Designing a nanobody against a bacterial DUF1425 protein

The target is a bacterial protein containing a DUF1425 domain, and the sequence used may cover only part of it. The site combines strands and loops, with hydrophobic side chains set among charged ones.

Target sequence: MKSVTVAFFALLLIFGCADKMSVKVVDNSIEGDIKVLSVNERIQEGGDLKEIQLHGENQTDAYIKLRYRVEWKDKDGFSVESLQSSWRELPVYKNADFNIRLIAPSPKAVKYMIFINK

Starting nanobody: QVQLQESGGGLVQAGGSLRLSCTYSGQTDSINVFGWFRQAPGKERETVATIWIFFKLPQYADAVKGRFTISRDNAKDTVYLEMNSLKPEDTAVYYCASAEWWSLDGDLDNWGQGTQVTVSS

Here is the predicted structure of the unmutated complex.
Amino acid sequence: MKSVTVAFFALLLIFGCADKMSVKVVDNSIEGDIKVLSVNERIQEGGDLKEIQLHGENQTDAYIKLRYRVEWKDKDGFSVESLQSSWRELPVYKNADFNIRLIAPSPKAVKYMIFINK
Amino acid sequence: QVQLQESGGGLVQAGGSLRLSCTYSGQTDSINVFGWFRQAPGKERETVATIWIFFKLPQYADAVKGRFTISRDNAKDTVYLEMNSLKPEDTAVYYCASAEWWSLDGDLDNWGQGTQVTVSS
């Protein structure tokens, strides 16, 4: 007498794919130098890992060496360890766009924060 | 702790306009995103619009694109939802919410009590 109710809750959890929203945090030192154009989320084809793509643009007439890292948490707010928590560099020429592509380190990683500076 | 309070709901005829306000207070320096959500009777809560603090990137559900506008006035500690060309299907309780960390499952950190919007035909 419980199976039908569980199936309906599973459908409701999939609504996250209709949300085009994602959490991102930028270090104040880069405010105004870049513009975020979009953040897209999907579940990877053939798997259960979340994929996030941040598309941005260097708003300045100068070369910028971006640095970014990502922290992940599970639904209960506990940290999910990954190599993505280390700073990485992304060179962006003046007025050029850029993409940051992230794959969740495990299926339990559902919350994230992207840190970006220069 | 963050506190959110909605206002500006009410009764309006189809084609009309309303502006919802959400004032925020408390430990607000950790907020990175605000959102407006709605729940109609017998339906699940759905995202309507969000806005990011640093990039001021508004995003909208397809059902409200071109009709609704989310904005933030940091000087007044307020997030707005300007609703135009209202339809009966927009009838719902509207909630303001905030988060430090966006959750891909839509479960944000702080929620207001909600404000009723009713659109008559």

Numbering is sequential along each chain, not by an antibody scheme. Initially, the nanobody's CDR2 loop lies against the target between Lys20 and Val36, while CDR3 mainly meets Glu41, Lys50, Glu71 to Lys73 and Val110 to Met113. The structures are computed, and each change's effect is inferred from those predictions rather than measured. Every variant is made from, and compared with, the template: the best design so far.

1. What does Phe55Tyr do in CDR2? The variant is predicted to bind more weakly, and the template stays. Phe55 rests against the target's Val26, Ile34 and Val36, whereas the tyrosine variant cannot be placed reliably. A plausible reason is that this hydrophobic patch offers the added hydroxyl no partner to repay the loss of its water.

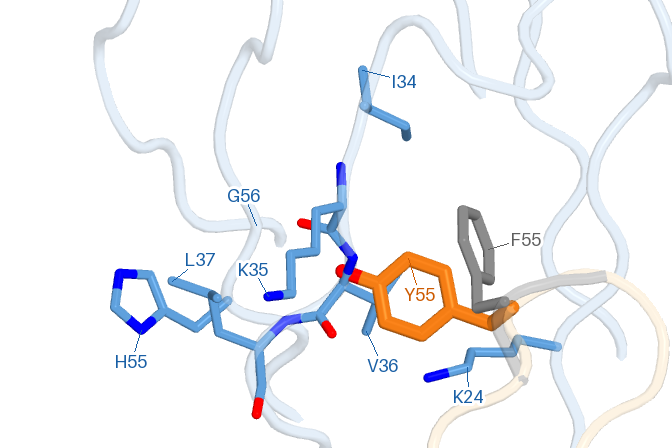
Phe55Tyr, overlaid on the template's pose near the target's Ile34, Val36 and Leu37, with the old side chain gray, the new one orange and target residues blue. The close-ups each come from a single predicted structure, whose polar contacts are dashed; a bond that most other predictions lack is treated as absent in the text.

2. How does Phe54Ser/Leu108Phe fare? It brings a predicted gain and becomes the template. Ser54 in CDR2 keeps the phenylalanine's contacts with the target's Val25 and Val26, while CDR3 position 108 makes no lasting contact in either form. The pose shifts: the binder's Phe55 trades Ile34 for the target's Val39 and Leu54, Leu104 reaches Ile52, and Ser103 eases off Lys111. A smaller residue at 54 may let its neighbours settle better, but this variant cannot separate the replacements.

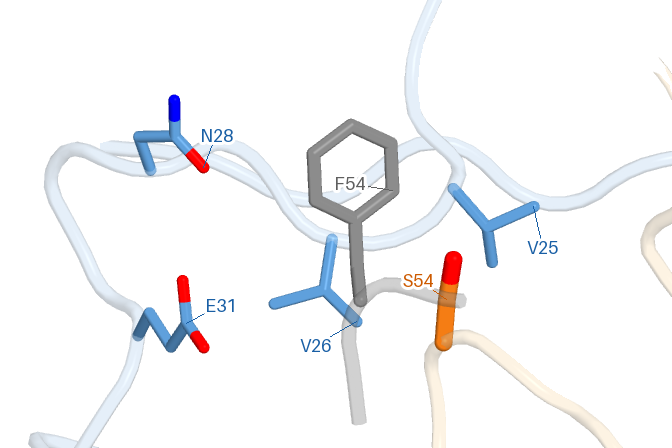
Phe54Ser beside the target's Val25, Val26, Asn28 and Glu31.

3. What follows from Asp29Tyr/Ser103Arg? The predicted loss is large, so both are discarded. Asp29 in CDR1 only grazes the target's Lys2 and Ser3, and Ser103 in CDR3 brushes Val110 and Lys111. With the bulkier pair, no dependable pose emerges. Arginine could be repelled by Lys111, though the tyrosine may be just as responsible.

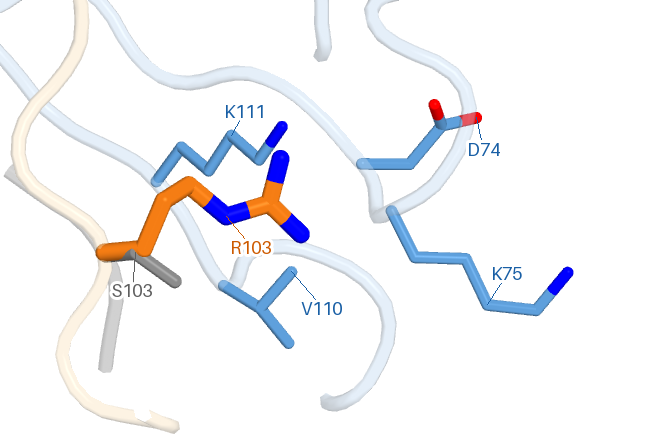
Ser103Arg, overlaid on the template's pose near the target's Asp74, Lys75, Val110 and Lys111.

4. What about Asp29Ala alone? Binding is predicted to weaken, leaving the template unchanged. Alanine touches the target's Lys20 in place of the aspartate's faint contacts with Lys2 and Ser3, and the binder's Phe55 loses Val39. A negative charge may suit these lysine-bearing surroundings, although no salt bridge is seen to support the idea.

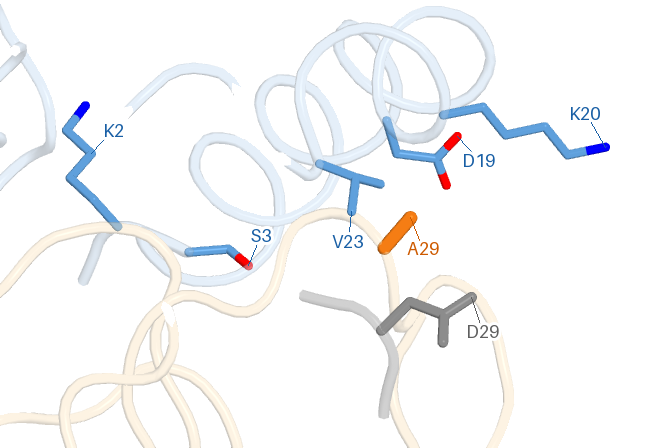
Asp29Ala with the target's Lys2, Ser3, Asp19 and Lys20.

5. Does Pro58Thr in CDR2 matter? This variant is predicted to bind more tightly and is carried forward. Neither residue has a persistent target contact, yet CDR3 gains salt bridges from Asp105 to the target's Lys50 and from Asp109 to Lys111. Asp105 also comes near the like-charged Glu41. Removing proline's backbone constraint may let the nanobody seat itself differently, an indirect effect.

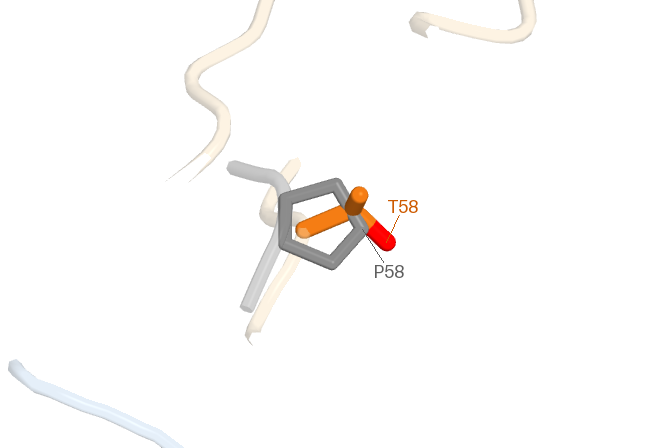
Pro58Thr, with no target residue close enough to be drawn.

6. What happens with Ile53Val, also in CDR2? The result is a predicted loss, and isoleucine stays. Neither side chain engages the target, but the bridge from the binder's Asp109 to Lys111 disappears, as does Asp105's close approach to Glu41. Isoleucine's extra carbon may help support the loop; the contacts give no direct explanation.

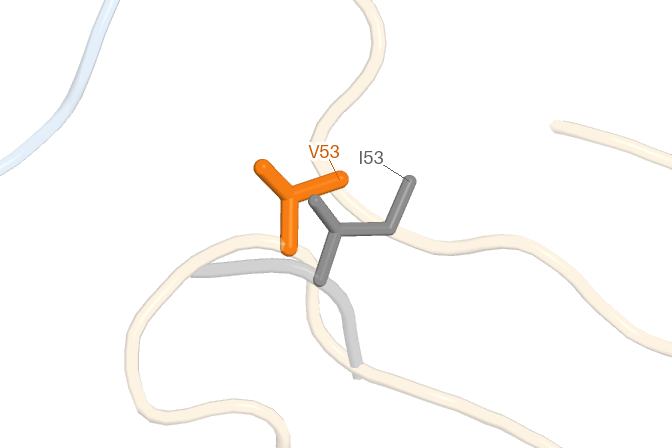
Ile53Val, with no target residue near enough to show.

7. How does Lys56Asp affect the complex? It is predicted to bind far more weakly and is dropped. Lys56 in CDR2 forms a salt bridge with the target's Glu31, while aspartate finds no steady partner. The replacement removes an attraction and brings a negative charge toward an acidic residue, which probably accounts for the loss.

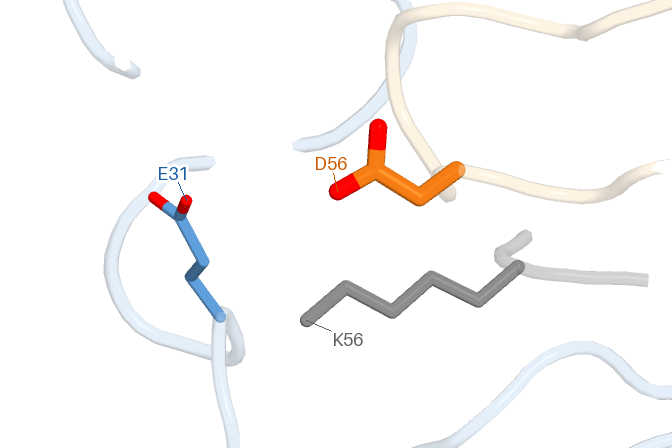
Lys56Asp and the target's Glu31.

8. What if Ser54Phe/Thr58Pro restores the original CDR2? Predicted binding falls steeply, so Ser54 and Thr58 remain. Serine touches the target's Val25, and phenylalanine reaches Ile30 and Glu31 as well. However, the pose moves, and although the binder's Trp52 gains Tyr112, Phe55 loses Val25, Val26 and Val39. The ring at 54 may displace its neighbour from the hydrophobic patch. Proline was already the less favored residue at 58, so the ring cannot take all the blame.

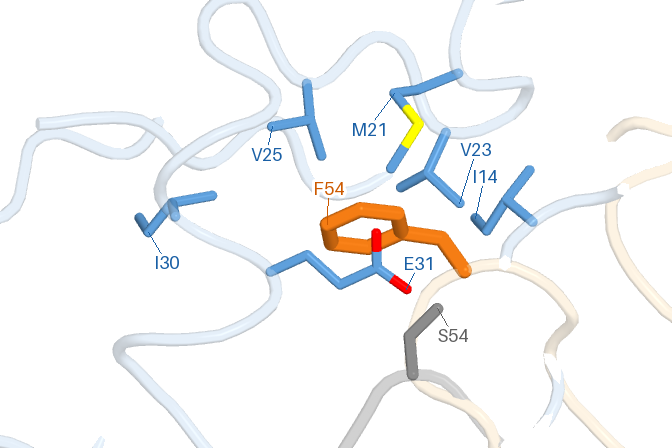
Ser54Phe among the target's Val23, Val25, Ile30 and Glu31.

9. What comes of Trp102Phe in CDR3? Predicted binding is about the same, and the template is kept. Tryptophan now lies against the target's Val25, Tyr112 and Ile114, with a backbone-to-backbone hydrogen bond to Tyr112. Phenylalanine gives up Val25 and Ile114 but keeps both interactions with Tyr112, which may be the ones that matter most. Elsewhere, the binder's Asp29 picks up Lys20.

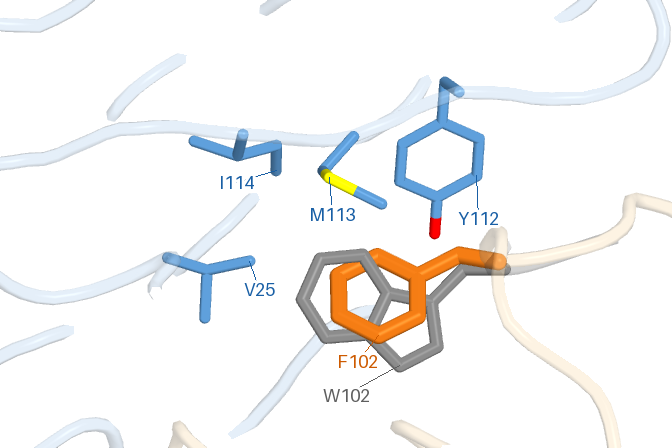
Trp102Phe beside the target's Val25, Tyr112, Met113 and Ile114.

10. And the same replacement in CDR2, Trp52Phe? It makes no appreciable predicted difference and is not adopted. Tryptophan touches the target's Val39, while the smaller ring has no regular contact. That interaction seems to contribute little, perhaps because the binder's Phe55 and Leu57 also cover Val39.

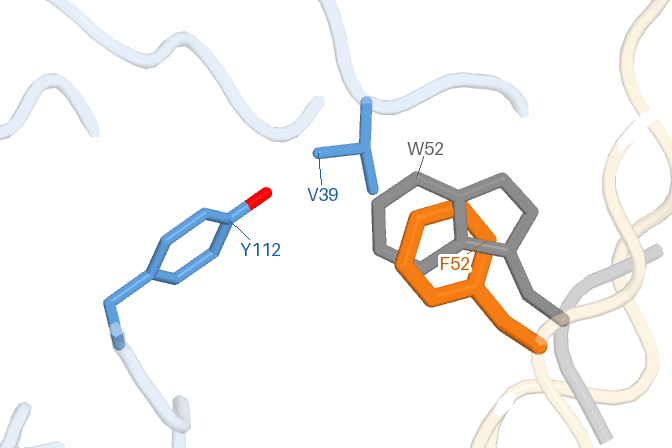
Trp52Phe near the target's Val39 and Tyr112.

11. Where does Leu57Met/Trp101Asn lead? To a large predicted loss, and the pair is set aside. Leu57 in CDR2 lies along the target strand from Val36 to Val39, and Trp101 in CDR3 spreads across Glu71, Lys73 and Lys111 to Met113. The variant has no well-defined pose. Swapping a broad ring for a small polar group is the more drastic change, but this pair alone cannot establish the cause.

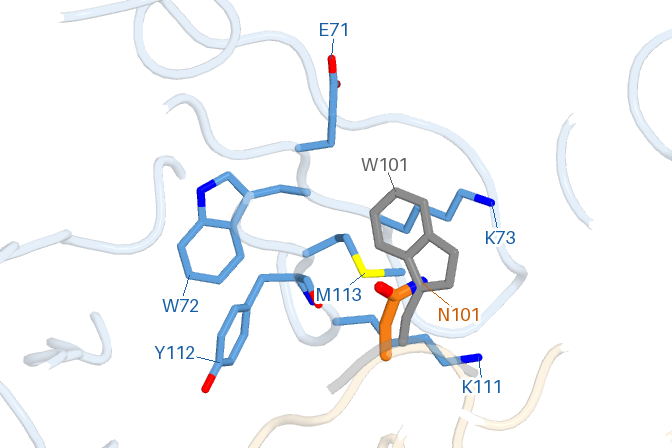
Trp101Asn, overlaid on the template's pose by the target's Glu71 to Lys73 and Lys111 to Met113.

12. What is the effect of Leu57Val/Ser103Asp? Much weaker binding is predicted, so neither is retained. Aspartate turns serine's glancing contact with the target's Lys111 into a salt bridge, but valine reaches only Val36, giving up Leu37 to Val39. As the pose shifts, the binder's Phe55 loses Val39 and Lys56 loses its bridge to Glu31. Either replacement could be responsible; a new salt bridge does not guarantee a better interface.

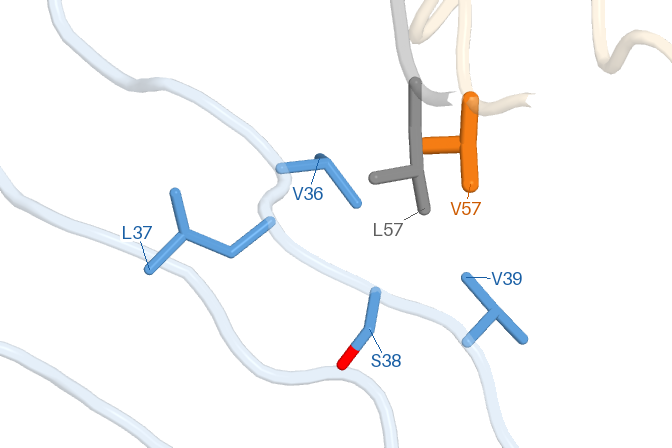
Leu57Val along the target's Val36 to Val39.

13. How does Trp101Phe compare? Predicted binding is essentially unchanged, and tryptophan stays. Phenylalanine touches the same target residues: Glu71, Lys73, Lys111, Tyr112 and Met113. The binder's Trp52 and Glu100 also gain contacts with Tyr112 and Met113, respectively. Either ring can apparently lie against the nonpolar stems of the long side chains here, without needing tryptophan's ring nitrogen.

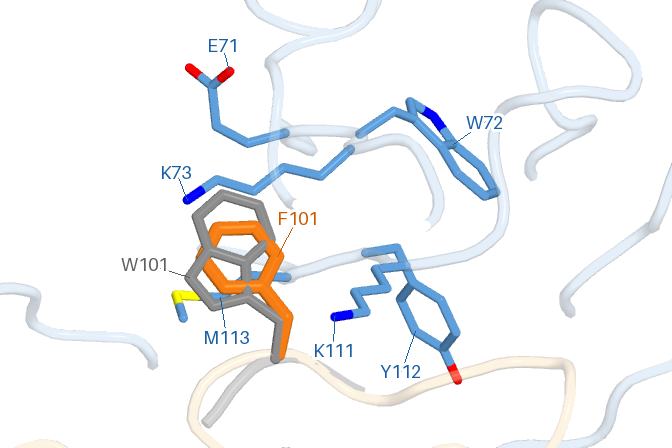
Trp101Phe against the target's Glu71 to Lys73 and Lys111 to Met113.

14. What does Lys56Ile do? It causes a large predicted loss, and lysine is kept. Isoleucine cannot form the salt bridge with the target's Glu31, and the variant's placement becomes uncertain. Since a neutral residue fares badly, as the acidic one did, repulsion alone is an unlikely explanation: lysine's positive charge and reach seem to matter.

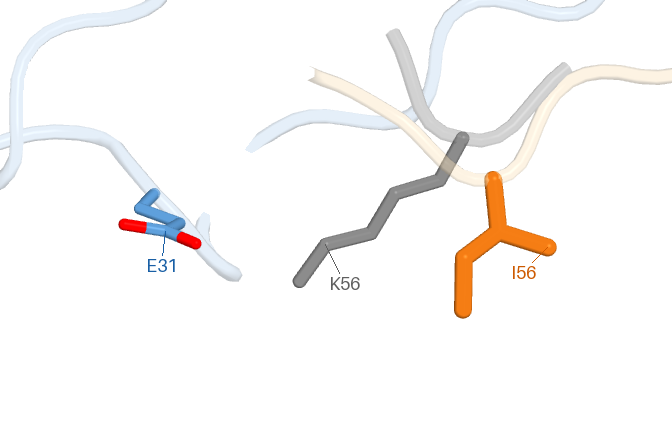
Lys56Ile, overlaid on the template's pose beside the target's Glu31.

15. What about Leu57Met by itself? Tighter binding is predicted, making this the new template. Methionine touches the same stretch of target as leucine, Val36 to Val39, so the contacts do not explain the gain, though a longer, unbranched chain may fit the strand more closely. The result also points to Trp101Asn as the source of the loss in variant 11.

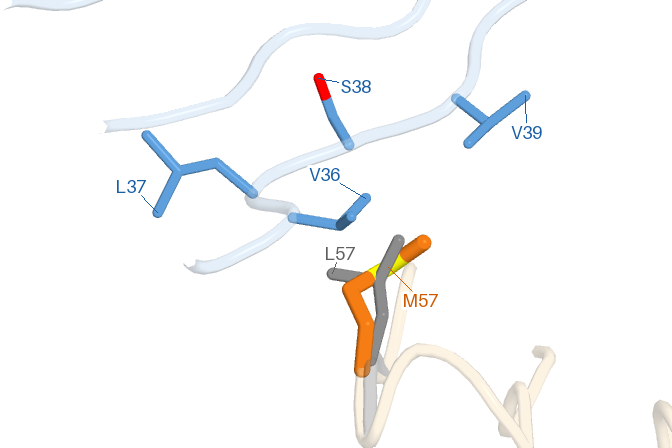
Leu57Met along the target's Val36 to Val39.

16. Does Ser103Thr change anything? The prediction stays about level, and serine remains. Both residues skim the target's Glu41, Val110 and Lys111, with threonine also brushing Tyr112. The binder's Leu104 gains Trp72, while Ser54 loses the hydrogen bond it makes in this template to the backbone of Val23. There seems to be room for an extra methyl group but no net reward.

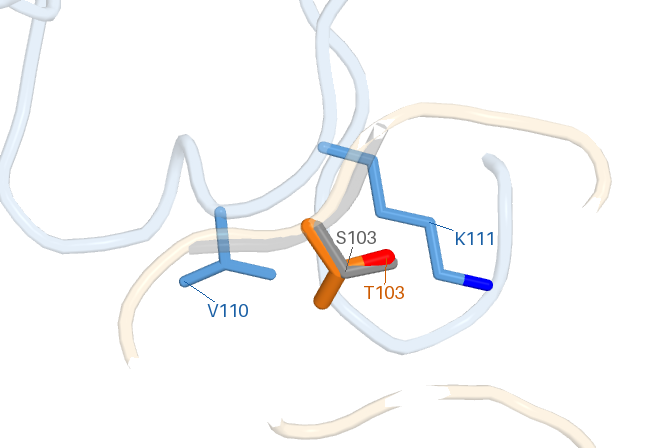
Ser103Thr beside the target's Val110 and Lys111.

17. How does Met57Leu/Glu100Ser turn out? It is predicted to bind more weakly and is not kept. Leucine still spans the target's Val36 to Val39, and CDR3 position 100 only grazes Met113 in either form. The pose shifts, and the binder's Ser54 loses its hydrogen bond to Val23. Undoing the gain from methionine could be explanation enough, so the serine's own effect is unresolved.

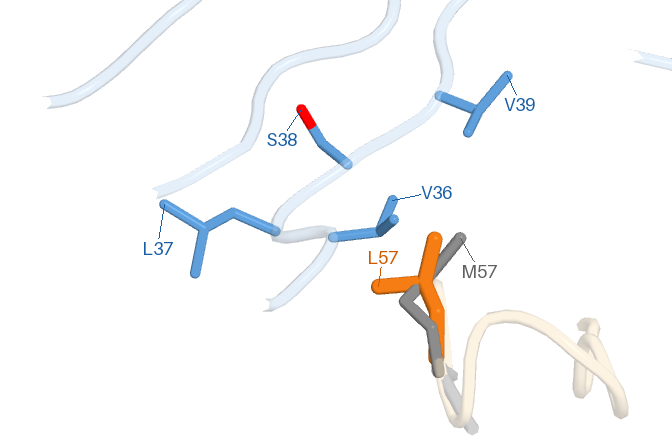
Met57Leu against the target's Val36 to Val39.

18. What results from Leu104Tyr in CDR3? A predicted loss, so leucine stays. Leu104 nestles among the target's Glu41, Lys50, Ile52, Val110 and Tyr112, and its backbone hydrogen-bonds to that of Val110. Tyrosine keeps that bond and most contacts, but no longer presses against Val110. The pose moves, costing the binder's Ser54 and Asp105 their hydrogen bonds to Val23 and Glu41, and Trp102 its contact with Ile114. The ring may be too bulky for this recess.

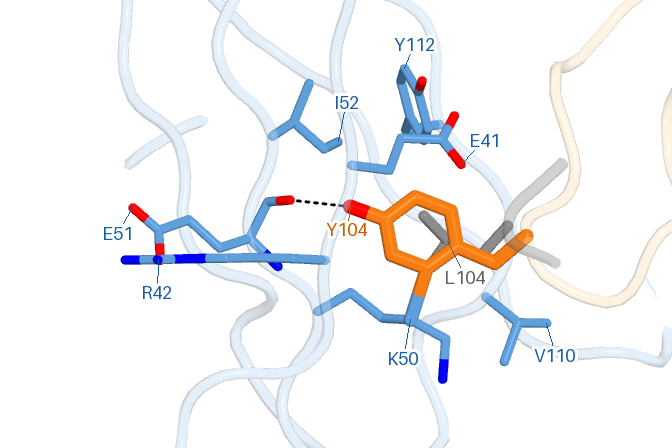
Leu104Tyr among the target's Glu41, Lys50, Ile52, Val110 and Tyr112.

The best design is variant 15, carrying Phe54Ser/Leu57Met/Pro58Thr/Leu108Phe. It is predicted to bind far more tightly than the starting nanobody, though confidence in its modelled interface is only moderate.

Final sequence: QVQLQESGGGLVQAGGSLRLSCTYSGQTDSINVFGWFRQAPGKERETVATIWISFKMTQYADAVKGRFTISRDNAKDTVYLEMNSLKPEDTAVYYCASAEWWSLDGDFDNWGQGTQVTVSS

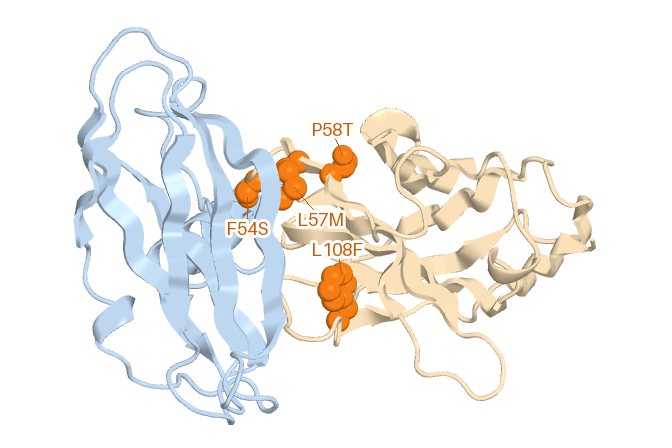
The whole final complex, with the target pale blue, the binder pale orange and side chains that differ from the start as orange spheres.

What, then, does this target want? In CDR2, the predictions favor phenylalanine at 55 on the hydrophobic patch around the target's Val25, Val26, Val36 and Val39, lysine at 56 paired with Glu31, and methionine at 57 along Val36 to Val39. They also favor isoleucine at 53 and threonine at 58, both apparently acting indirectly, and probably a small serine at 54. The contribution of Phe108 was never isolated.

In CDR3, they favor an aromatic ring at 101 over the target's Glu71, Lys73 and Lys111 to Met113, and leucine at 104 against Ile52 and Val110. Tryptophan or phenylalanine serves at 101 and at 102, and serine or threonine at 103. The backbones of 102 and 104 hydrogen-bond to the target's Tyr112 and Val110, while Asp105 and Asp109, never varied, pair with Lys50 and Lys111.

The predictions argue against tyrosine at binder positions 55 or 104, alanine at 29, valine at 53, proline at 58, a small polar residue at 101 and removing the positive charge at 56. Valine at 57, tyrosine at 29 and charged residues at 103 are suspect, but were tried only alongside other replacements.